Interviewer: The binder, a nanobody, covers a patch of loops and neighbouring helices on a bacterial protein annotated as Pathogenicity locus.

The target sequence is: MAFSSNEKELLRTVKGVGPKVIARLEELGFSGFEELAEADARDITKAISEELGASCWRNSPMARAAIEGAIRLAQEKSEGKGS

The starting nanobody is: QVQLQESGGGLVQAGGSLRLSCAASGRMDGDNQMGWYRQAPGKERELVATISDNGVIEYADSVRGRFTIARDNAKNTVYLQMNSLNPEDTAVYYCNALVLSPDDLSEYDYWGQGTQVTVSS

Backbone model:
């Protein structure tokens, strides 16, 4: 499963979140904002770092901030919608 | 865009020391990591040591305590001090840089051409 086109469009509005970051999230098994909203940014950056075989992702303030922004967006879009 | 140039390899007797250098040219805009990998004939390339731009260091278990990685941010250069060398350290040593784009966190992976280290018994 993958993020919808609308979800991807919204994610790309987050600083540091482009097609590559979205693909990484999908590879980790995230396919919607409901799942992403519940995630821990440190767990995500660590998992990506392990997949790449390098510590750059888990030690990067930029990467942490981008993932935190994506999670916050997912939380905002998951709340309060009755449609 | 980033080019890596290794130097400092050569032939050394067992128990000796060598210091490798790797200078990066070009811009590394974004969080990044530099380091060393090595490949012996007939084996897979393996991690030796890495250092991030904010100073986080990792070593392979086989070199811990004998090798030291350091980074000079002003020269954009990484160094590998290799002490107590043994014949099993014989390999081509490759400099590596991994750069995360600040715009979208795309990963850009750069490799040097390699420098031969040979440890004779």
């Amino acid at each position: 499963m993958a993020f919808s086109s609308n979800e991807k469009e919204l994610l790309r509005t987050v600083k540091g979140v482009g097609p590559k970051v979205i693909a990484r999230l999908e590879e980790l098994g995230f396919s919607g904002f409901e799942e992403l909203a519940e995630a821990d940014a440190r767990d995500i950056t660590k998992a990506i770092s392990e997949e790449l075989g390098a510590s750059c992702w888990r030690n990067s303030p930029m990467a942490r901030a981008a993932i935190e922004g994506a999670i916050r967006l997912a939380q905002e879009k998951s709340e309060g919608k009755g449609s | 865009q980033v080019q890596l140039q290794e130097s400092g390899g050569g032939l050394v007797q067992a128990g000796g020391s060598l210091r490798l250098s790797c200078a990066a040219s070009g811009r590394m805009d974004g969080d990044n990591q530099m380091g060393w990998y090595r490949q012996a004939p007939g084996k897979e390339r393996e991690l030796v040591a890495t250092i991030s731009d904010n100073g986080v260091i990792e070593y392979a278990d086989s070199v811990r305590g004998r090798f030291t990685i350091a980074r000079d941010n002003a020269k954009n250069t990484v160094y590998l001090q290799m002490n107590s060398l043994n014949p099993e350290d014989t390999a081509v040593y490759y400099c590596n840089a991994l750069v995360l784009s600040p715009d979208d966190l795309s990963e850009y992976d750069y490799w040097g051409q390699g420098t031969q280290v040979t440890v004779s018994s």

How do they meet?

Designer: All three binding loops, CDR1 to CDR3, approach the target's stretch from Leu52 to Ala63, and CDR3 also reaches the helix carrying Lys20 and Arg24. Numbering is sequential along each chain, with no antibody scheme. The structures and binding effects are all computed, and would need experiments to confirm them. Each step makes a substitution in the best nanobody so far, the reference.

Interviewer: How does L100P change affinity for the target?

Designer: It probably lowers it sharply. Leu100 in CDR3 rests against the target's Cys56 and Trp57, and with proline no reliable binding arrangement emerges. Proline likely both removes hydrophobic contact and distorts the loop.

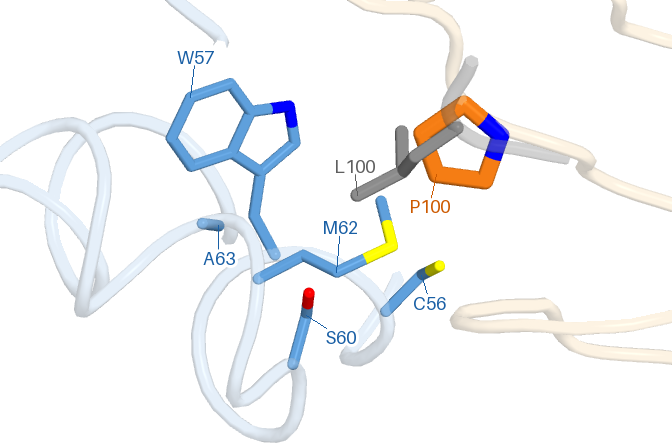
L100P overlaid on the reference pose, with the old side chain gray, the new one orange, and target residues including Cys56 and Trp57 blue. The close-ups each come from a single predicted structure, whose polar contacts are dashed; the text goes by what most predictions agree on, which may be fewer bonds.

Interviewer: Tell me if N54D compromises binding.

Designer: Yes, predicted binding is weaker. Asn54 in CDR2 hydrogen-bonds to the backbone of the target's Asn59, while the variant's placement is uncertain. Aspartate lacks the amide's hydrogen donor, which may be what that bond needs.

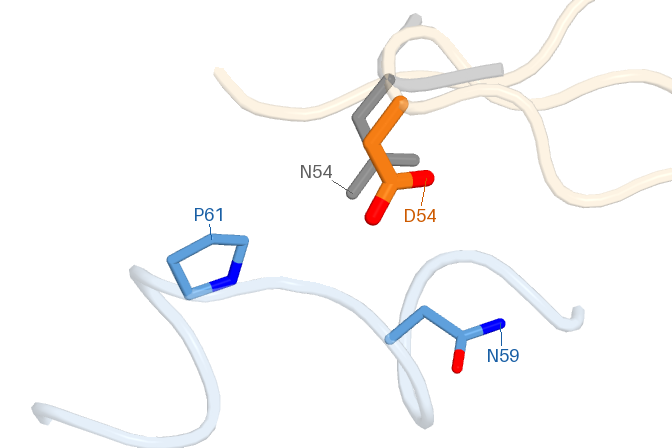
N54D beside target residues Asn59 and Pro61.

Interviewer: Does D104M make this a better binder?

Designer: No, a far worse one in the prediction. Asp104 in CDR3 only grazes the target's Gly16, Gly18 and Val21, yet methionine leaves no dependable pose. Such light contacts don't explain so large a loss.

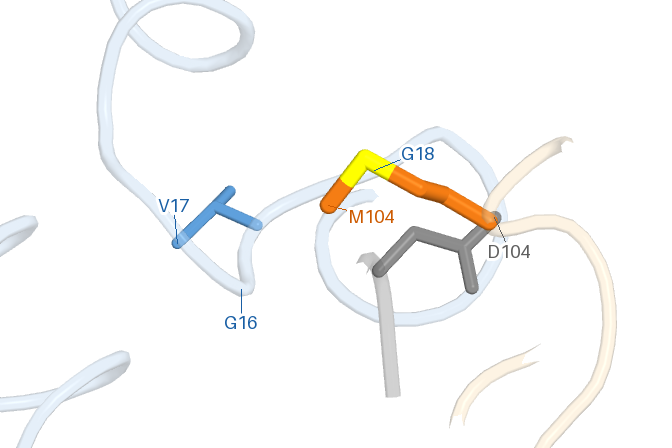
D104M near target residues Gly16, Val17 and Gly18.

Interviewer: What does E107M do to affinity?

Designer: It is expected to lower it. Glu107 in CDR3 forms salt bridges with the target's Lys20 and Arg24, lies against Leu52 and Trp57, and hydrogen-bonds to that tryptophan. The variant can't be placed with confidence, plausibly because neutral methionine cannot pair with those positive charges.

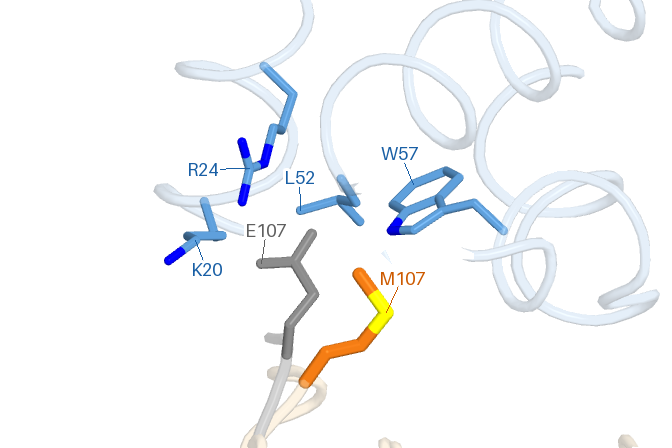
E107M overlaid on the reference pose, with target residues Lys20, Arg24, Leu52 and Trp57.

Interviewer: Does L105K compromise binding?

Designer: Yes, severely, by prediction. Leu105 in CDR3 nestles among the target's Val21, Trp57, Met62 and Ala63, and the lysine variant finds no convincing fit. Burying a charge in that hydrophobic pocket is likely costly.

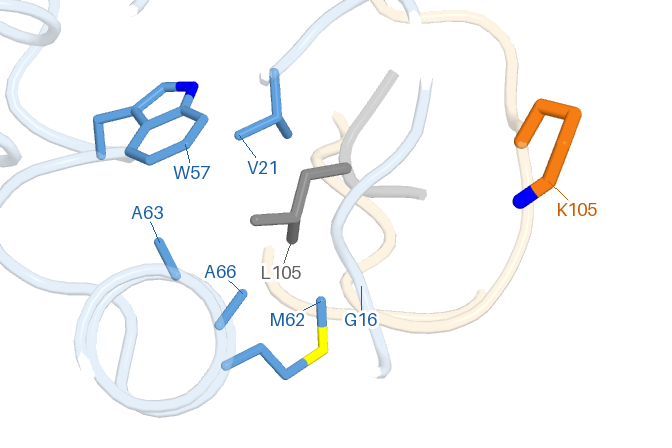
L105K overlaid on the reference pose, among target residues Val21, Trp57, Met62 and Ala63.

Interviewer: Is the binder better with G30I?

Designer: No, it is predicted to be much worse. Gly30 in CDR1 just brushes the target's Met62, and isoleucine leaves the complex ill-defined. Perhaps the loop needs a backbone shape that a larger residue resists.

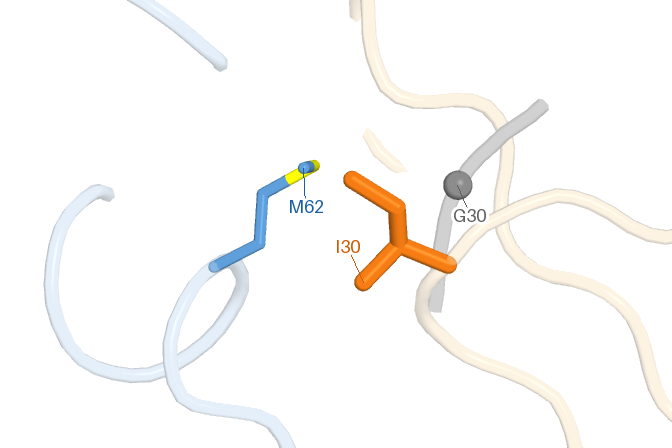
G30I near the target's Met62.

Interviewer: How does L98E change affinity?

Designer: It raises the predicted affinity, and this variant becomes the reference. Leu98 in CDR3 hardly reaches the target's Ala54 and Cys56. Glutamate settles against Ser55 and Cys56, hydrogen-bonding to the serine and to the cysteine's backbone. The gain seems to come from engaging a target loop that leucine leaves mostly unused.

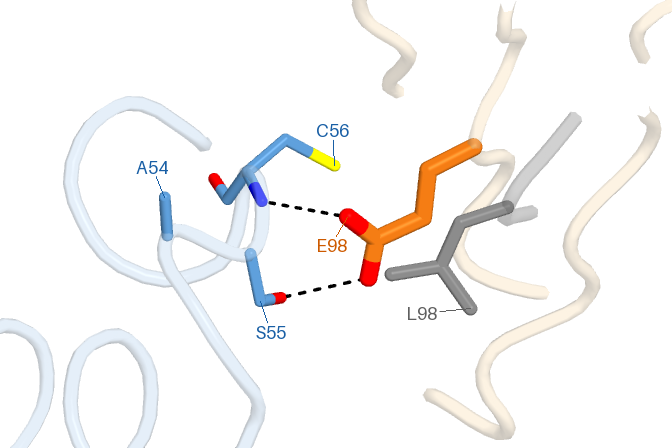
L98E beside target residues Ala54, Ser55 and Cys56.

Interviewer: Tell me if Q33N compromises binding.

Designer: No, modelled binding is about the same, so the reference stays. In that reference, Gln33 of CDR1 hydrogen-bonds to the backbone of the target's Ala54 and leans on Cys56. The shorter asparagine keeps only the Cys56 contact, suggesting that this hydrogen bond is dispensable.

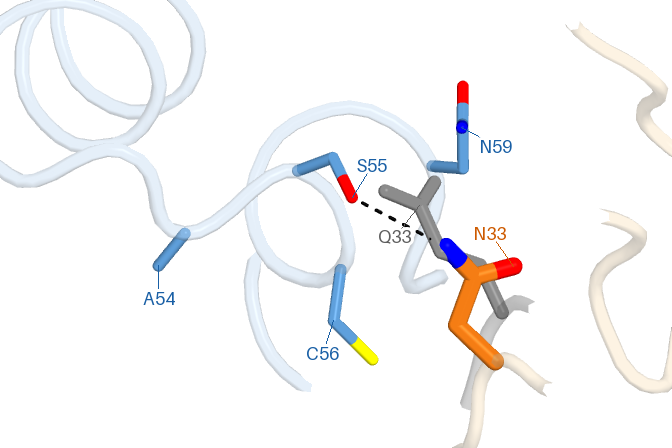
Q33N with target residues Ala54, Ser55, Cys56 and Asn59.

Interviewer: Does D31V make it a better binder?

Designer: No, a far worse one, as computed. Asp31 in CDR1 sits against the target's Ser60 and Met62, hydrogen-bonding to the serine and the methionine's backbone. Valine gives no trustworthy pose. Aspartate suits the exposed backbone amides at the start of a helix, a role valine presumably cannot fill.

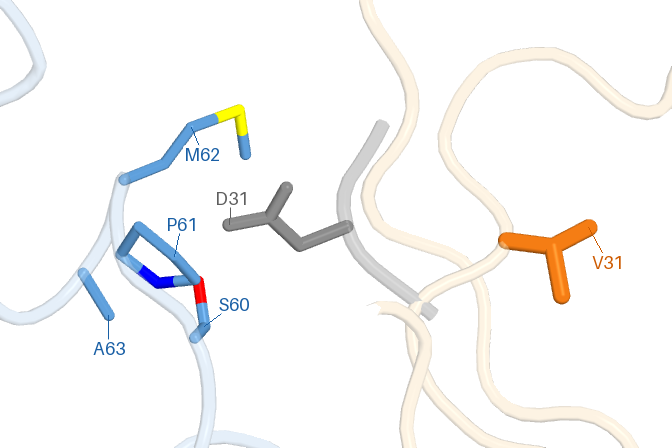
D31V overlaid on the reference pose, with target residues Ser60 through Ala63.

Interviewer: How does V56D affect affinity?

Designer: Predicted affinity is about unchanged, and the reference keeps valine. Either side chain at this CDR2 position rests on the target's Asn59, so that contact appears to tolerate both hydrophobic and acidic residues.

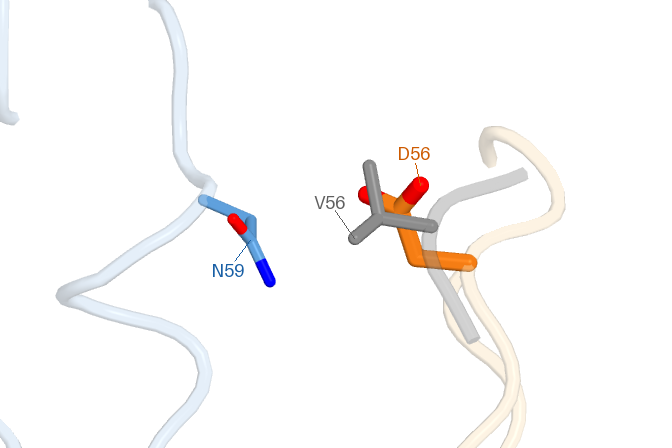
V56D beside the target's Asn59.

Interviewer: Does G30I compromise binding with the binder's Glu98 in place?

Designer: Yes, binding is expected to weaken. Glycine's faint touch on the target's Met62 gives way to an isoleucine with no consistent target contact. A loss in both backgrounds points toward loop shape, though the contacts can't establish that.

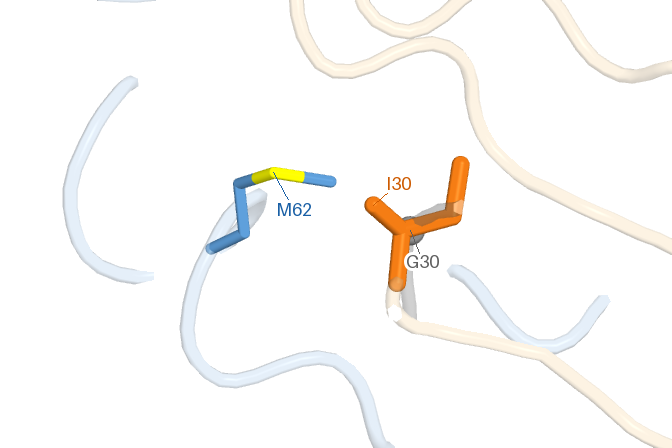
G30I shown with target residue Met62.

Interviewer: Does L100E make a better binder?

Designer: No, the prediction is much worse. Where leucine covers the target's Cys56 and Trp57, glutamate yields no settled complex. With proline also faring badly, the likely requirement is a sizeable hydrophobic side chain.

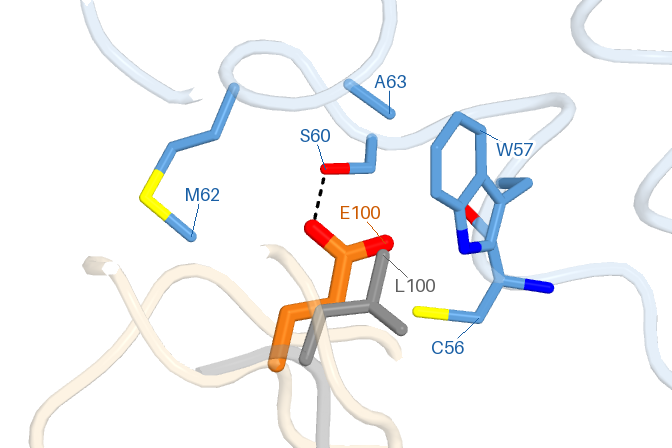
L100E with target residues including Cys56, Trp57 and Met62.

Interviewer: What does L105Y do to affinity?

Designer: It lowers the computed affinity. Tyrosine retains leucine's contacts with the target's Val21, Met62 and Ala63, adds Gly16 and Ala66, and hydrogen-bonds to the Met62 backbone, but loses Trp57. The binder's Gln33 also shifts its hydrogen bond from the target's Ala54 to Ser55 and leaves Cys56, while the binder's Glu98 stops packing against Ser55. The ring may be too large to fit without displacing the rest of the interface.

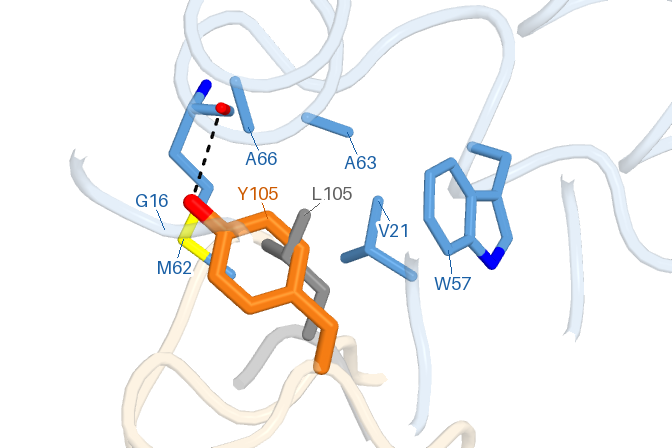
L105Y among target residues Gly16, Val21, Trp57, Met62, Ala63 and Ala66.

Interviewer: Tell me if Q33T compromises binding.

Designer: Yes, modelled binding suffers. Glutamine hydrogen-bonds to the backbone of the target's Ala54 and presses on Cys56, whereas threonine only skims Ser55 and Cys56. Since asparagine gives up the same hydrogen bond at no evident cost, the lost Cys56 packing is the likelier cause.

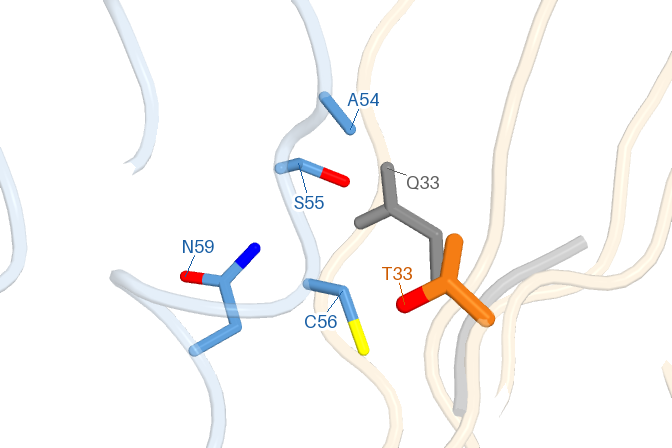
Q33T with target residues Ala54, Ser55, Cys56 and Asn59.

Interviewer: Does L105I make this a better binder?

Designer: Yes, it is predicted to, and it joins Glu98 in the reference. Isoleucine keeps the target's Trp57, Met62 and Ala63, trades Val21 for Gly16, and forms a backbone-to-backbone hydrogen bond with that glycine. The binder's Asp104 now meets the target's Gly18 and Pro19, hydrogen-bonding to the Gly18 backbone. Packing is lost between binder Pro102 and target Met62, and between binder Glu107 and target Trp57. The different branching seems to reseat CDR3 while keeping the pocket filled.

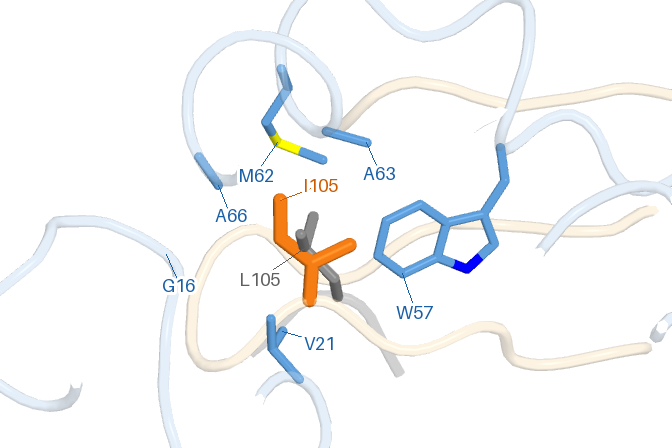
L105I among target residues Gly16, Val21, Trp57, Met62 and Ala63.

Interviewer: How does E98W change affinity?

Designer: It is expected to raise it, so the reference now carries Trp98 with Ile105. Glutamate's hydrogen bonds to the target's Ser55 and Cys56 disappear, and tryptophan lies against Ala54 and Cys56. The binder's Gln33 moves its hydrogen bond from the target's Ala54 to Ser55, and the binder's Asn54 loses its bond to the target's Asn59. The broad ring may cover this loop better than glutamate or leucine, with the glutamine taking over as the serine's partner.

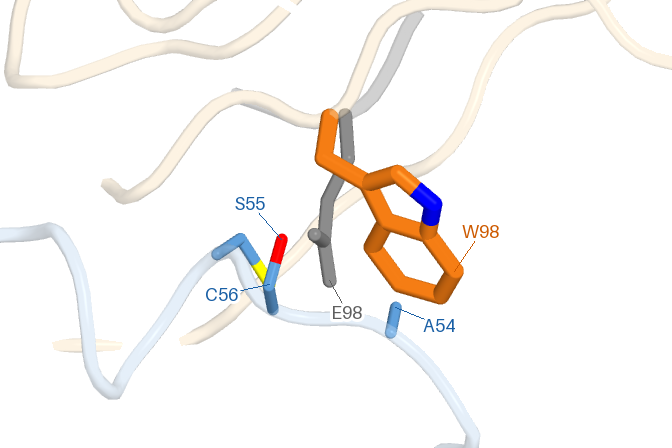
E98W beside target residues Ala54, Ser55 and Cys56.

Interviewer: Does S106P compromise binding?

Designer: Yes, heavily, according to the prediction. Ser106 in CDR3 has only marginal contact with the target's Lys20, yet the proline variant has no well-defined placement. That contact doesn't account for the loss. Proline's rigid ring may bend the backbone between the binder's Ile105 and Glu107, both of which engage the target.

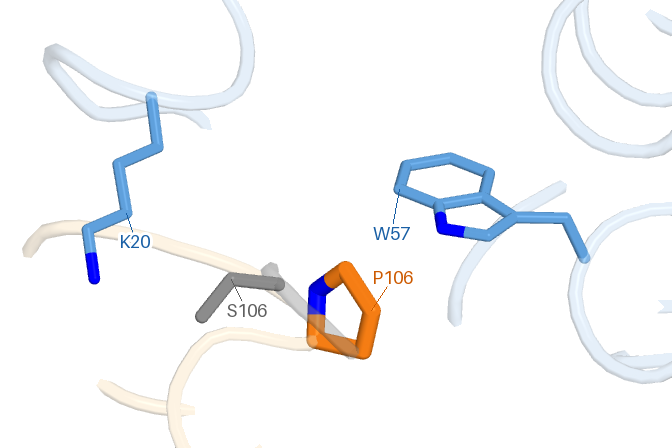
S106P near target residues Lys20 and Trp57.

Interviewer: Is the binder better with G30N?

Designer: No, it is computed to be worse. Asparagine, like glycine, scarcely meets the target's Met62, but the binder's Gln33 loses its hydrogen bond to the target's Ser55. As with isoleucine, adding a side chain here may alter the shape of CDR1.

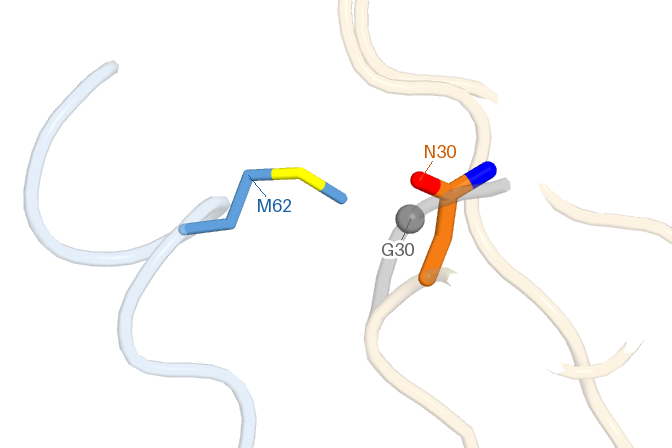
G30N near the target's Met62.

Interviewer: How does S101G change affinity?

Designer: Predicted affinity drops steeply. Serine and glycine at this CDR3 position both make only glancing contact with the target's Met62, so the contacts offer no explanation. Glycine might leave the loop too flexible.

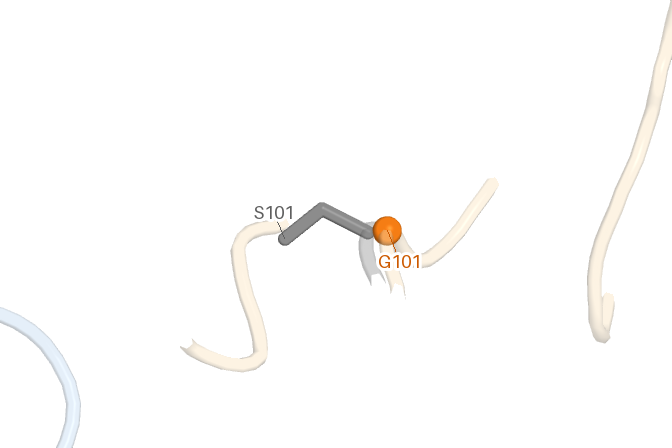
S101G, with no target residue close enough to be drawn.

Interviewer: Which design is best overall?

Designer: The L98W/L105I nanobody. It is predicted to bind far better than the starting design, and its interface is modelled with confidence.

Its sequence is: QVQLQESGGGLVQAGGSLRLSCAASGRMDGDNQMGWYRQAPGKERELVATISDNGVIEYADSVRGRFTIARDNAKNTVYLQMNSLNPEDTAVYYCNAWVLSPDDISEYDYWGQGTQVTVSS

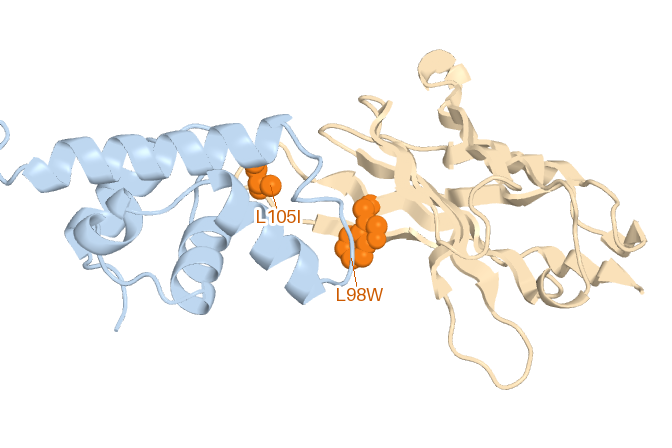
The whole final complex, with the target pale blue, the binder pale orange and the L98W/L105I side chains as orange spheres.

Interviewer: What does this target want from a binder?

Designer: The predictions favor a hydrophobic centre supplied by CDR3: tryptophan at 98 against the target's Ala54 and Cys56, leucine at 100 over Cys56 and Trp57, and isoleucine at 105 among Gly16, Trp57, Met62 and Ala63.

Around that centre they favor acidic side chains. The binder's Asp31 hydrogen-bonds to the target's Ser60 and Met62. Its Asp104, in the final complex, bonds to the backbone of the target's Gly18, Lys20 and Val21, and its Glu107 pairs with the target's Arg24 and bonds to Trp57. Binder position 33 does best with an amide that reaches the target's Cys56, position 54 prefers asparagine to aspartate, and position 56 accepts valine or aspartate.

They disfavor charge at binder positions 100 and 105, a bulky ring at 105, proline at 100 or 106, and hydrophobic replacements for the three acidic residues. They also favor keeping the binder's Gly30 and Ser101, which make little contact with the target but may hold the loops in shape.